# Antibody mutations against a DUF2591 domain-containing protein

A tyrosine on a helix of the target, a DUF2591 domain-containing protein, offers an antibody both an aromatic ring to lean against and a hydroxyl for hydrogen bonding. Every structure and binding effect described here is calculated, and none is measured.

Target sequence: MDYSKLSDGEISVRLAYFLKPKYSATIHPHESTGANLSWNWFNTVQNTGYFPLRRAEELFPAMKKHRIGLTPSGKTVWQASHESGISSTHRNPLRAVAIVYLLLKESANVQDNPA

Starting antibody Fv: VH: QVQLTESGPGLVAPSQSLSITCTVSGFSLTRNGVHWVRQPPGKGLEWLVVIFLNGKAIYNSALKSRLSISKDNSKSQVFLKMNSLQTDDTAMYYCARNLLMDYWGQGTTLTVSS VL: DIELTQSPATLSVTPGDSVSLSCRASQSVDRDLHWYQQKSHESPRLLIKYASSLQSGIPSRFSGSGSGTDFTLSINSVETEDFGMYFCQQDDDYPYTFGGGTKLEIK

Folding the sequences together gives this model.
Amino acid sequence: MDYSKLSDGEISVRLAYFLKPKYSATIHPHESTGANLSWNWFNTVQNTGYFPLRRAEELFPAMKKHRIGLTPSGKTVWQASHESGISSTHRNPLRAVAIVYLLLKESANVQDNPA
Amino acid sequence: QVQLTESGPGLVAPSQSLSITCTVSGFSLTRNGVHWVRQPPGKGLEWLVVIFLNGKAIYNSALKSRLSISKDNSKSQVFLKMNSLQTDDTAMYYCARNLLMDYWGQGTTLTVSS
Amino acid sequence: DIELTQSPATLSVTPGDSVSLSCRASQSVDRDLHWYQQKSHESPRLLIKYASSLQSGIPSRFSGSGSGTDFTLSINSVETEDFGMYFCQQDDDYPYTFGGGTKLEIK
Repeated sequence: MDYSKLSDGEISVRLAYFLKPKYSATIHPHESTGANLSWNWFNTVQNTGYFPLRRAEELFPAMKKHRIGLTPSGKTVWQASHESGISSTHRNPLRAVAIVYLLLKESANVQDNPA
Repeated sequence: QVQLTESGPGLVAPSQSLSITCTVSGFSLTRNGVHWVRQPPGKGLEWLVVIFLNGKAIYNSALKSRLSISKDNSKSQVFLKMNSLQTDDTAMYYCARNLLMDYWGQGTTLTVSS
Repeated sequence: DIELTQSPATLSVTPGDSVSLSCRASQSVDRDLHWYQQKSHESPRLLIKYASSLQSGIPSRFSGSGSGTDFTLSINSVETEDFGMYFCQQDDDYPYTFGGGTKLEIK
């Protein structure tokens, strides 16, 4: 999977699978940079917005648990990294962290196919 | 196509050392980690160690004092050494790709016996 | 270490039956729980990753559910090639650990 081609909303939905397991997640209908989380409460469907690429508190527990670090890279770019050597760079540090997290969880290995 | 192949000595005397090699193809060790897992006859699976793409390794703490792992990226080989072998180290030894163990080798049998 | 307890130890079934295999973790592993099949004299084969994601090439009769501490592997309409051992495995924290396995055998 090439995460650089995914929208912020698509990244947010993928993060919700792991970080919000009690919820169903879809692209947010009004803020496509995030996700809508839905659940049932007393026989009614409830909804709330989920914006892990704008709200650091949504990602920090995962960042801490998996020891994902952040360092500046050049003037305006951030590098997120993991002890395994997996890394990602982005102007938005939360998206850089999110991509490292998803690489760790979805095993988005680059297949070396010599055919 | 992804393939992993283990090779080792088969039979080793107690107190000696094991050296086994995982040879990989269809993927690069610069982009993928490798795990070692063992399975004693008729028993479950025990995770031993992972070596990451950057060469850092994390060992199962129960075995850490006896294990070492290294790799040669250009030869597509991962090397596992285990010291001070005992009869209860008798097992099938597997290498497996990735952060997830999605591809496994066929395994190599180690018997530790006098 | 995170202990994974699988139950039952053995399931004896007739092809066509639907079954569920349980894996319980000694502490939360979130969704970092994976299922493997191991047939006699073969290497383990990844079936389900991250609790419920079906691995490429695995038949849709296999499914997984759960998060936290309680996980289930379900096989809808068992086929003859499904008999063998099933293990759960966690990679939430080191050391990575496997469950003791459930043997699925023909009745």

The prefixes H: and L: mark the heavy and light chains, each numbered sequentially, and target residues have no prefix. Initially, the light chain meets that tyrosine, Y17, along with F18, P21, K65 and K105. The heavy chain meets E83, S84, G85, L104 and D112. Each candidate is compared with the working design, which begins as the starting antibody and changes only when a mutation improves on it.

## H:F52→W

What does a larger aromatic ring do at this CDR-H2 position?

Prediction: The mutation is severely damaging. The phenylalanine rests against target S84, while the tryptophan candidate has no reliable binding pose. The double ring may be too bulky here, so H:F52 stays.

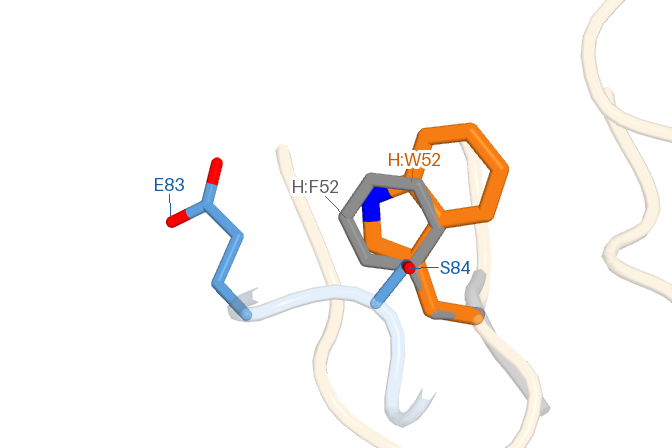
H:F52→W beside target E83 and S84, with the old side chain gray, the new one orange and target residues blue. The close-ups each come from a single predicted structure, whose polar contacts are dashed; the text goes by what most predictions agree on, which may be fewer bonds.

## L:D92→T

How does threonine compare with aspartate in CDR-L3?

Prediction: It is tolerated, with no clear gain. A salt bridge to target K65 becomes a hydrogen bond to the same lysine, suggesting that a neutral polar partner suffices. The working design keeps aspartate.

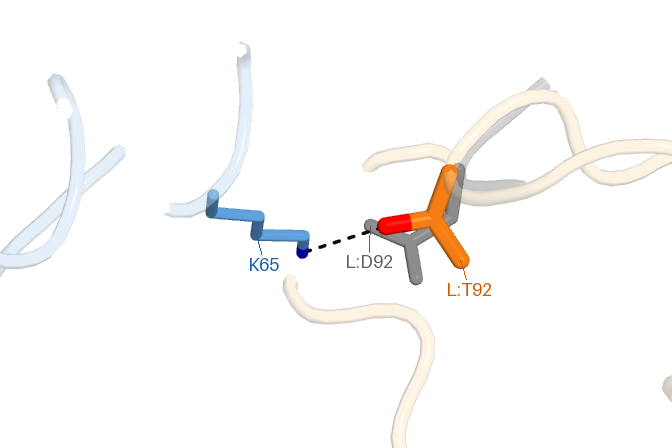
L:D92→T with target K65.

## H:R97→K

What happens when one basic residue replaces another in CDR-H3?

Prediction: The exchange is harmless. Arginine has no consistent target contact, and lysine only grazes target V110 and Q111. The charge is preserved and little else changes, so H:R97 remains.

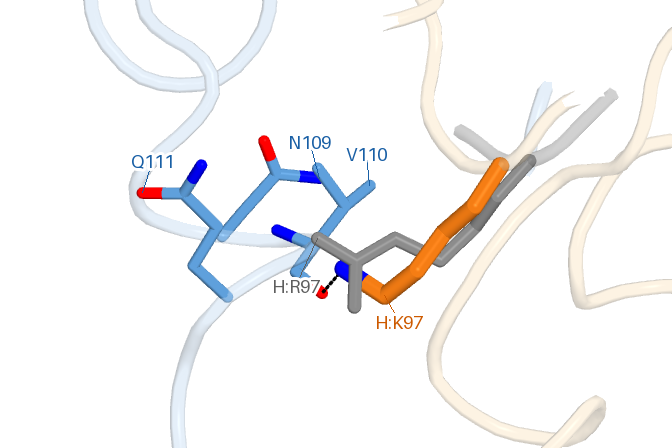
H:R97→K near target N109, V110 and Q111.

## H:N32→Q

Does lengthening this CDR-H1 amide matter?

Prediction: The effect is neutral. Asparagine makes no lasting contact, while glutamine just reaches target S107, V110 and D112. Such glancing contacts seem to add little, and the mutation is not adopted.

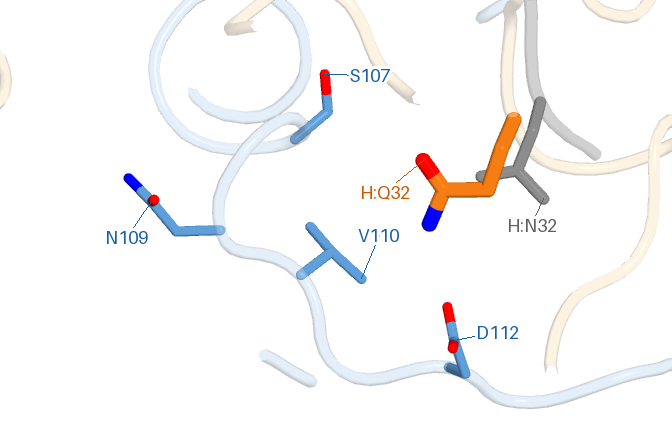
H:N32→Q near target S107, N109, V110 and D112.

## L:S53→T

What does an added methyl group do at this CDR-L2 position?

Prediction: Binding is about the same. Serine only brushes target Y17, whereas threonine forms a hydrogen bond with it. That bond brings no evident advantage, and serine stays.

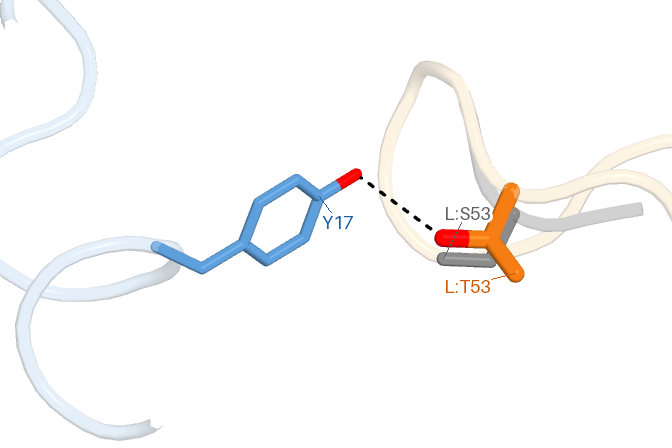
L:S53→T beside target Y17.

## H:R97→Q

How does a neutral amide fare in place of this CDR-H3 arginine?

Prediction: The candidate is a poorer binder and is set aside. It cannot be placed confidently on the target, although the arginine has no regular contact to lose. Since lysine is tolerated, positive charge may matter indirectly, but the contacts do not explain how.

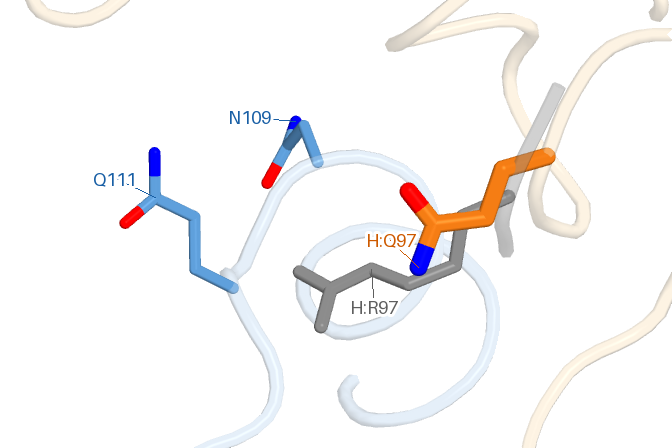
H:R97→Q near target N109 and Q111.

## L:R31→Q

What follows when glutamine replaces arginine in CDR-L1?

Prediction: The mutation is tolerated. Arginine lies against target Y17 and P21, hydrogen bonding to both backbones and to the tyrosine side chain. Glutamine retains only the packing against P21, which suggests that the charge and those bonds are dispensable here. With no gain, L:R31 stays.

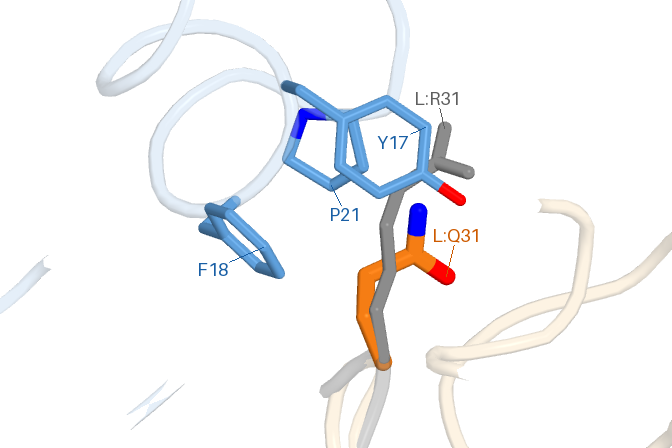
L:R31→Q with target Y17, F18 and P21.

## H:L53→F

What comes of exchanging this CDR-H2 leucine for an aromatic residue?

Prediction: The mutation is advantageous and enters the working design. Leucine meets only target S84, while phenylalanine extends across S84, G85 and I86. Glycine has no side chain, so the flat ring can plausibly settle close to the strand and reach the nonpolar isoleucine. Elsewhere, H:L99 gains contact with target A108, and H:N54 loses a backbone-to-backbone hydrogen bond with S84.

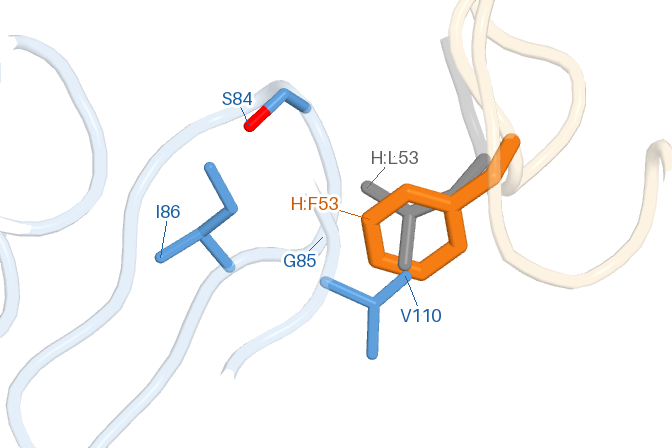
H:L53→F with target S84, G85, I86 and V110.

## L:Y94→H

How does histidine compare with tyrosine in CDR-L3?

Prediction: The effect is strongly negative, and tyrosine is retained. It only skims target E83, yet the histidine candidate has no dependable pose. So slight a contact does not account for the loss; the tyrosine may help support the antibody's own loops.

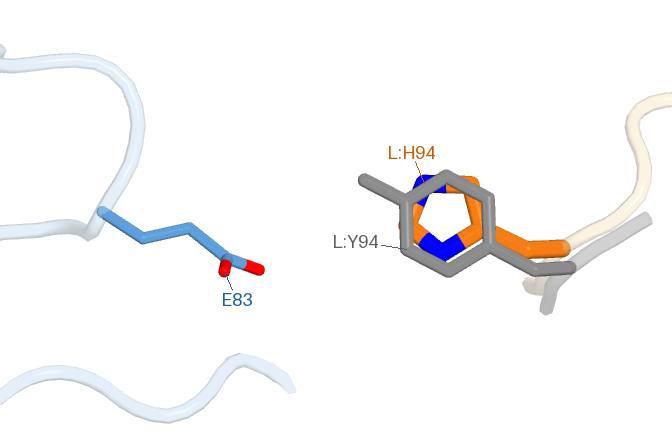
L:Y94→H near target E83.

## H:L99→R

What does a long, charged side chain do in place of this CDR-H3 leucine?

Prediction: The candidate is a better binder and becomes the working design. Leucine makes nonpolar contacts with target L104 and A108. Arginine instead hydrogen bonds to the L104 backbone, a gain that may outweigh its closeness to the positive charge of target K105.

The light chain also adjusts. L:S53 gains a hydrogen bond to Y17, while L:R31 loses its bond to the P21 backbone, L:Y50 loses its backbone bond to Y17, and L:D32 loses packing against K105.

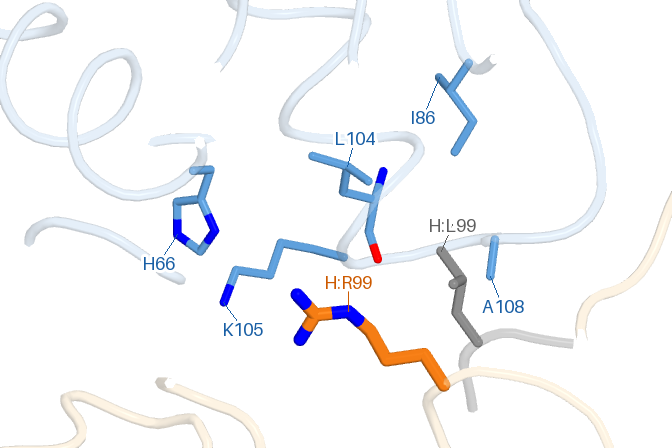
H:L99→R among target H66, I86, L104, K105 and A108.

## L:R31→N

How does a short amide perform at this CDR-L1 position?

Prediction: It is very harmful and is rejected. Arginine hydrogen bonds to target Y17 and lies across Y17, F18 and P21. Asparagine has only a hydrogen bond to the F18 backbone, and framework residue L:S67 loses contact with P21. The longer glutamine is tolerated in the starting design, so reach may matter more than charge.

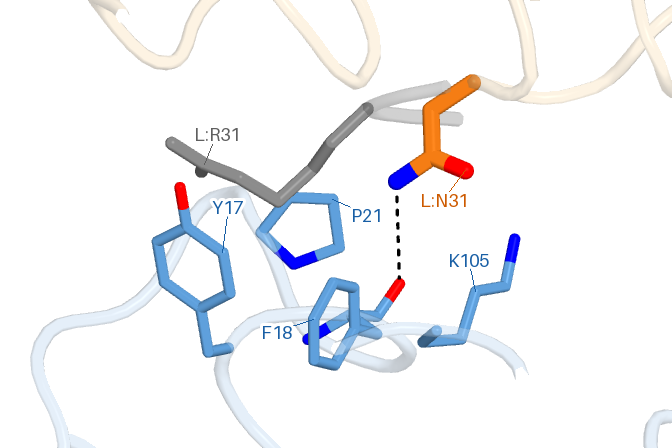
L:R31→N with target Y17, F18, P21 and K105.

## H:F53→W

What happens when the new CDR-H2 ring is enlarged?

Prediction: The candidate is a much poorer binder. Phenylalanine covers target S84, G85 and I86, but tryptophan leaves the complex without a trustworthy pose. Taken with leucine, this suggests a preferred size, with one ring fitting and two being too bulky. H:F53 stays.

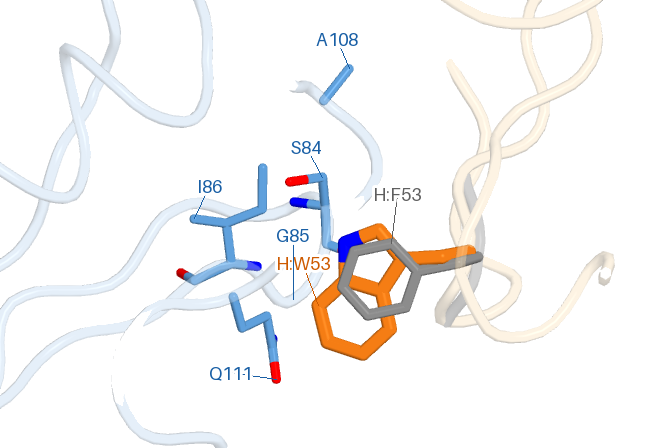
H:F53→W, with the variant laid onto the earlier design's pose, beside target S84, G85, I86, A108 and Q111.

## H:R31→K

Does the choice of basic residue matter in CDR-H1?

Prediction: The swap is harmless. The arginine's initial salt bridge with target D112 is already absent from the working design, and both side chains merely graze N109 and V110. The position appears peripheral, and arginine remains.

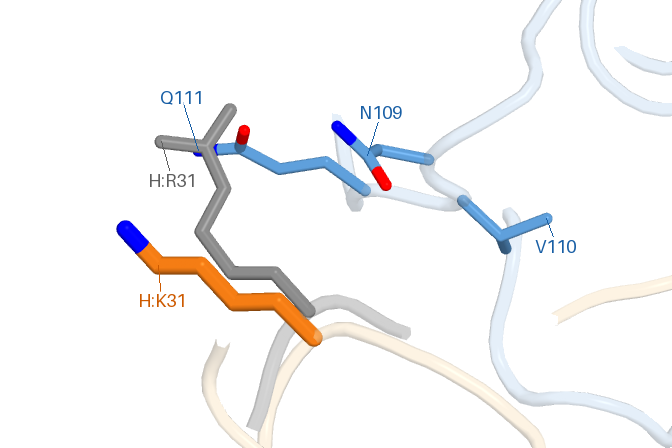
H:R31→K near target N109, V110 and Q111.

## L:D30→M

What results from replacing this CDR-L1 acid with a nonpolar residue?

Prediction: The effect is positive, and the working design takes the mutation. Aspartate forms a salt bridge with target K65, while methionine nestles against target L19 and P21. Covering these nonpolar side chains is probably worth more than the ion pair, especially as K65 still has L:D92 for a partner.

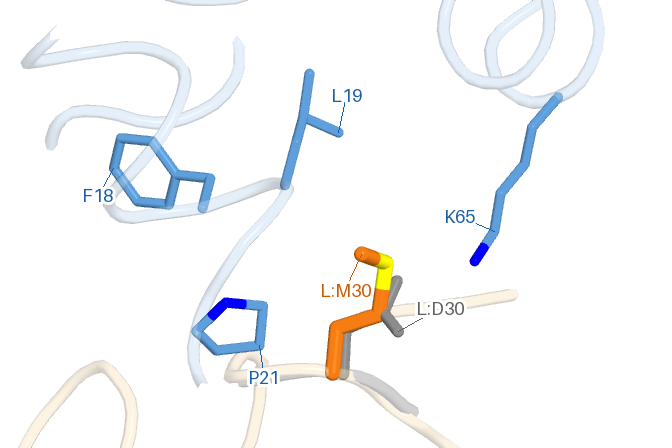
L:D30→M with target F18, L19, P21 and K65.

## H:R99→H

How does histidine compare with the arginine now in CDR-H3?

Prediction: It is tolerated without improving binding, so arginine stays. Arginine bonds to the target L104 backbone and lies along K105 despite their like charges. Histidine bonds to the K105 backbone and contacts K105, E106 and A108, while H:N98 gains a hydrogen bond to target N109. Either way of engaging the backbone seems to serve.

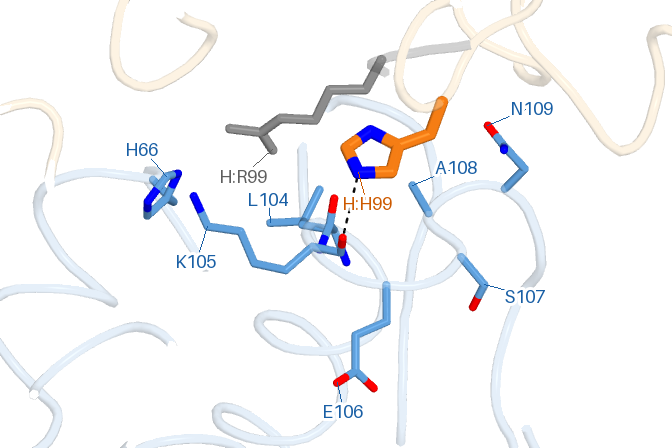
H:R99→H among target H66, L104, K105, E106, S107, A108 and N109.

## H:R99→I

And how does a branched, nonpolar residue fare here?

Prediction: The mutation is damaging and is not kept. Isoleucine loses arginine's hydrogen bond to the target L104 backbone and its packing against K105, making only faint contact with L104, S107 and A108. At target Y17, L:Y50 trades packing for a backbone hydrogen bond, and L:S52 replaces L:S53 as a bonding partner.

Leucine and isoleucine both trail arginine, while histidine matches it. The position therefore seems to favor a side chain that can donate a hydrogen bond.

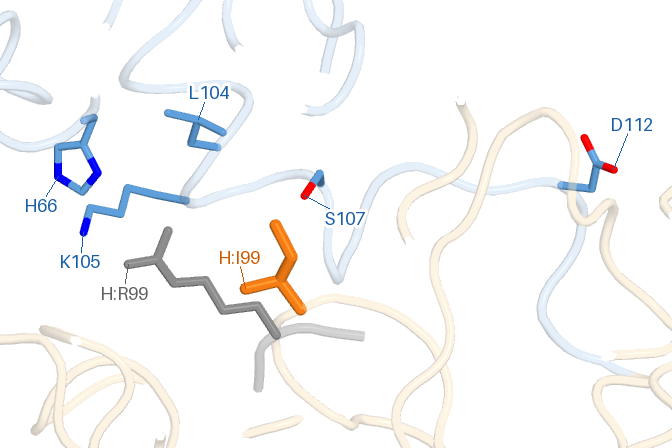
H:R99→I with target H66, L104, K105, S107 and D112.

## L:R31→N alongside L:M30

What does asparagine do in CDR-L1 with methionine now next door?

Prediction: It is harmful again, though less severely, and arginine stays. Both residues hydrogen bond to the target Y17 backbone and contact F18 and P21, but asparagine lacks the packing against Y17. The tolerated glutamine also lacks it, so the contacts are not a full explanation. Shorter reach remains a plausible cause.

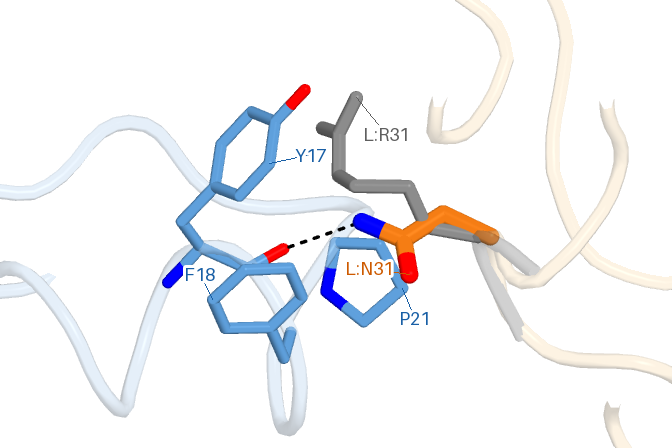
L:R31→N beside target Y17, F18 and P21.

## L:S53→A

What does removing this CDR-L2 hydroxyl do?

Prediction: The effect is neutral, and serine is kept. Its hydrogen bond to target Y17 gives way to a light touch from alanine. As with threonine, the presence or absence of this bond seems to count for little.

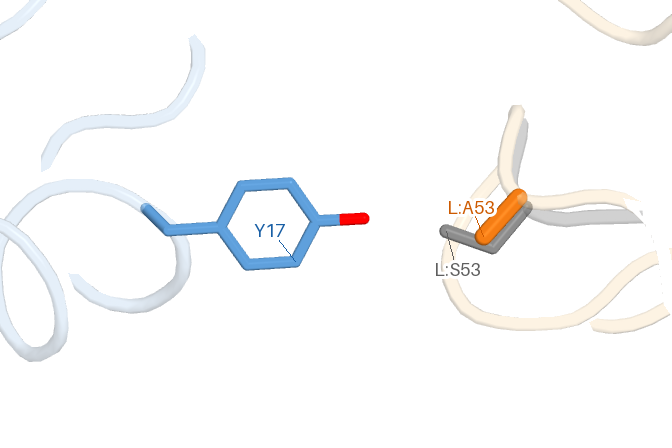
L:S53→A beside target Y17.

## The resulting design

The best design carries H:L53→F, H:L99→R and L:D30→M. It is a far better predicted binder than the starting antibody, and its interface is modelled with confidence.

Final sequence: VH: QVQLTESGPGLVAPSQSLSITCTVSGFSLTRNGVHWVRQPPGKGLEWLVVIFFNGKAIYNSALKSRLSISKDNSKSQVFLKMNSLQTDDTAMYYCARNRLMDYWGQGTTLTVSS VL: DIELTQSPATLSVTPGDSVSLSCRASQSVMRDLHWYQQKSHESPRLLIKYASSLQSGIPSRFSGSGSGTDFTLSINSVETEDFGMYFCQQDDDYPYTFGGGTKLEIK

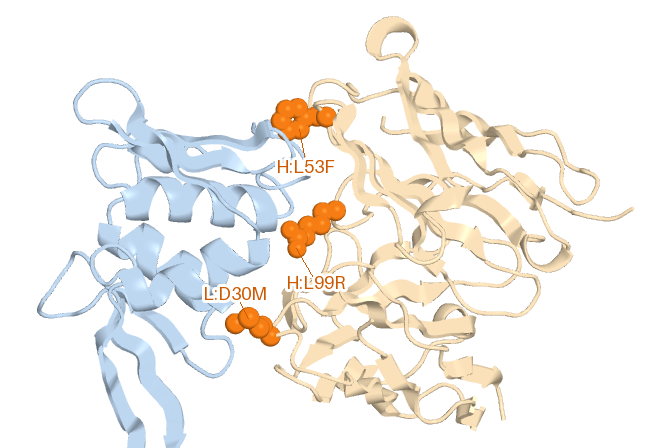
The final complex, with the target pale blue, the antibody pale orange and side chains that differ from the start as orange spheres.

## What this target wants from a binder

Along target S84, G85 and I86, the predictions favor phenylalanine at H:52 and H:53. Beside these rings, H:N54 hydrogen bonds to the E83 and S84 backbones, and H:K56 rests against E83. Near target L104 and K105, they favor a hydrogen bond donor at H:99, either arginine or histidine.

Around target Y17, F18, L19 and P21, the favored arrangement is nonpolar methionine at L:30 and a long polar side chain at L:31. L:Y50 spans Y17, F18 and K105, and L:D32 forms a salt bridge with K105, although neither position is varied here. At L:92, aspartate or threonine can partner target K65. Small residues at L:53 and the conservative swaps at H:31 and H:32 make little predicted difference.

The predictions argue against tryptophan at H:52 or H:53, leucine or isoleucine at H:99, and asparagine at L:31. They also disfavor glutamine at H:97 and histidine at L:94, where the original residues appear to matter despite having little contact with the target.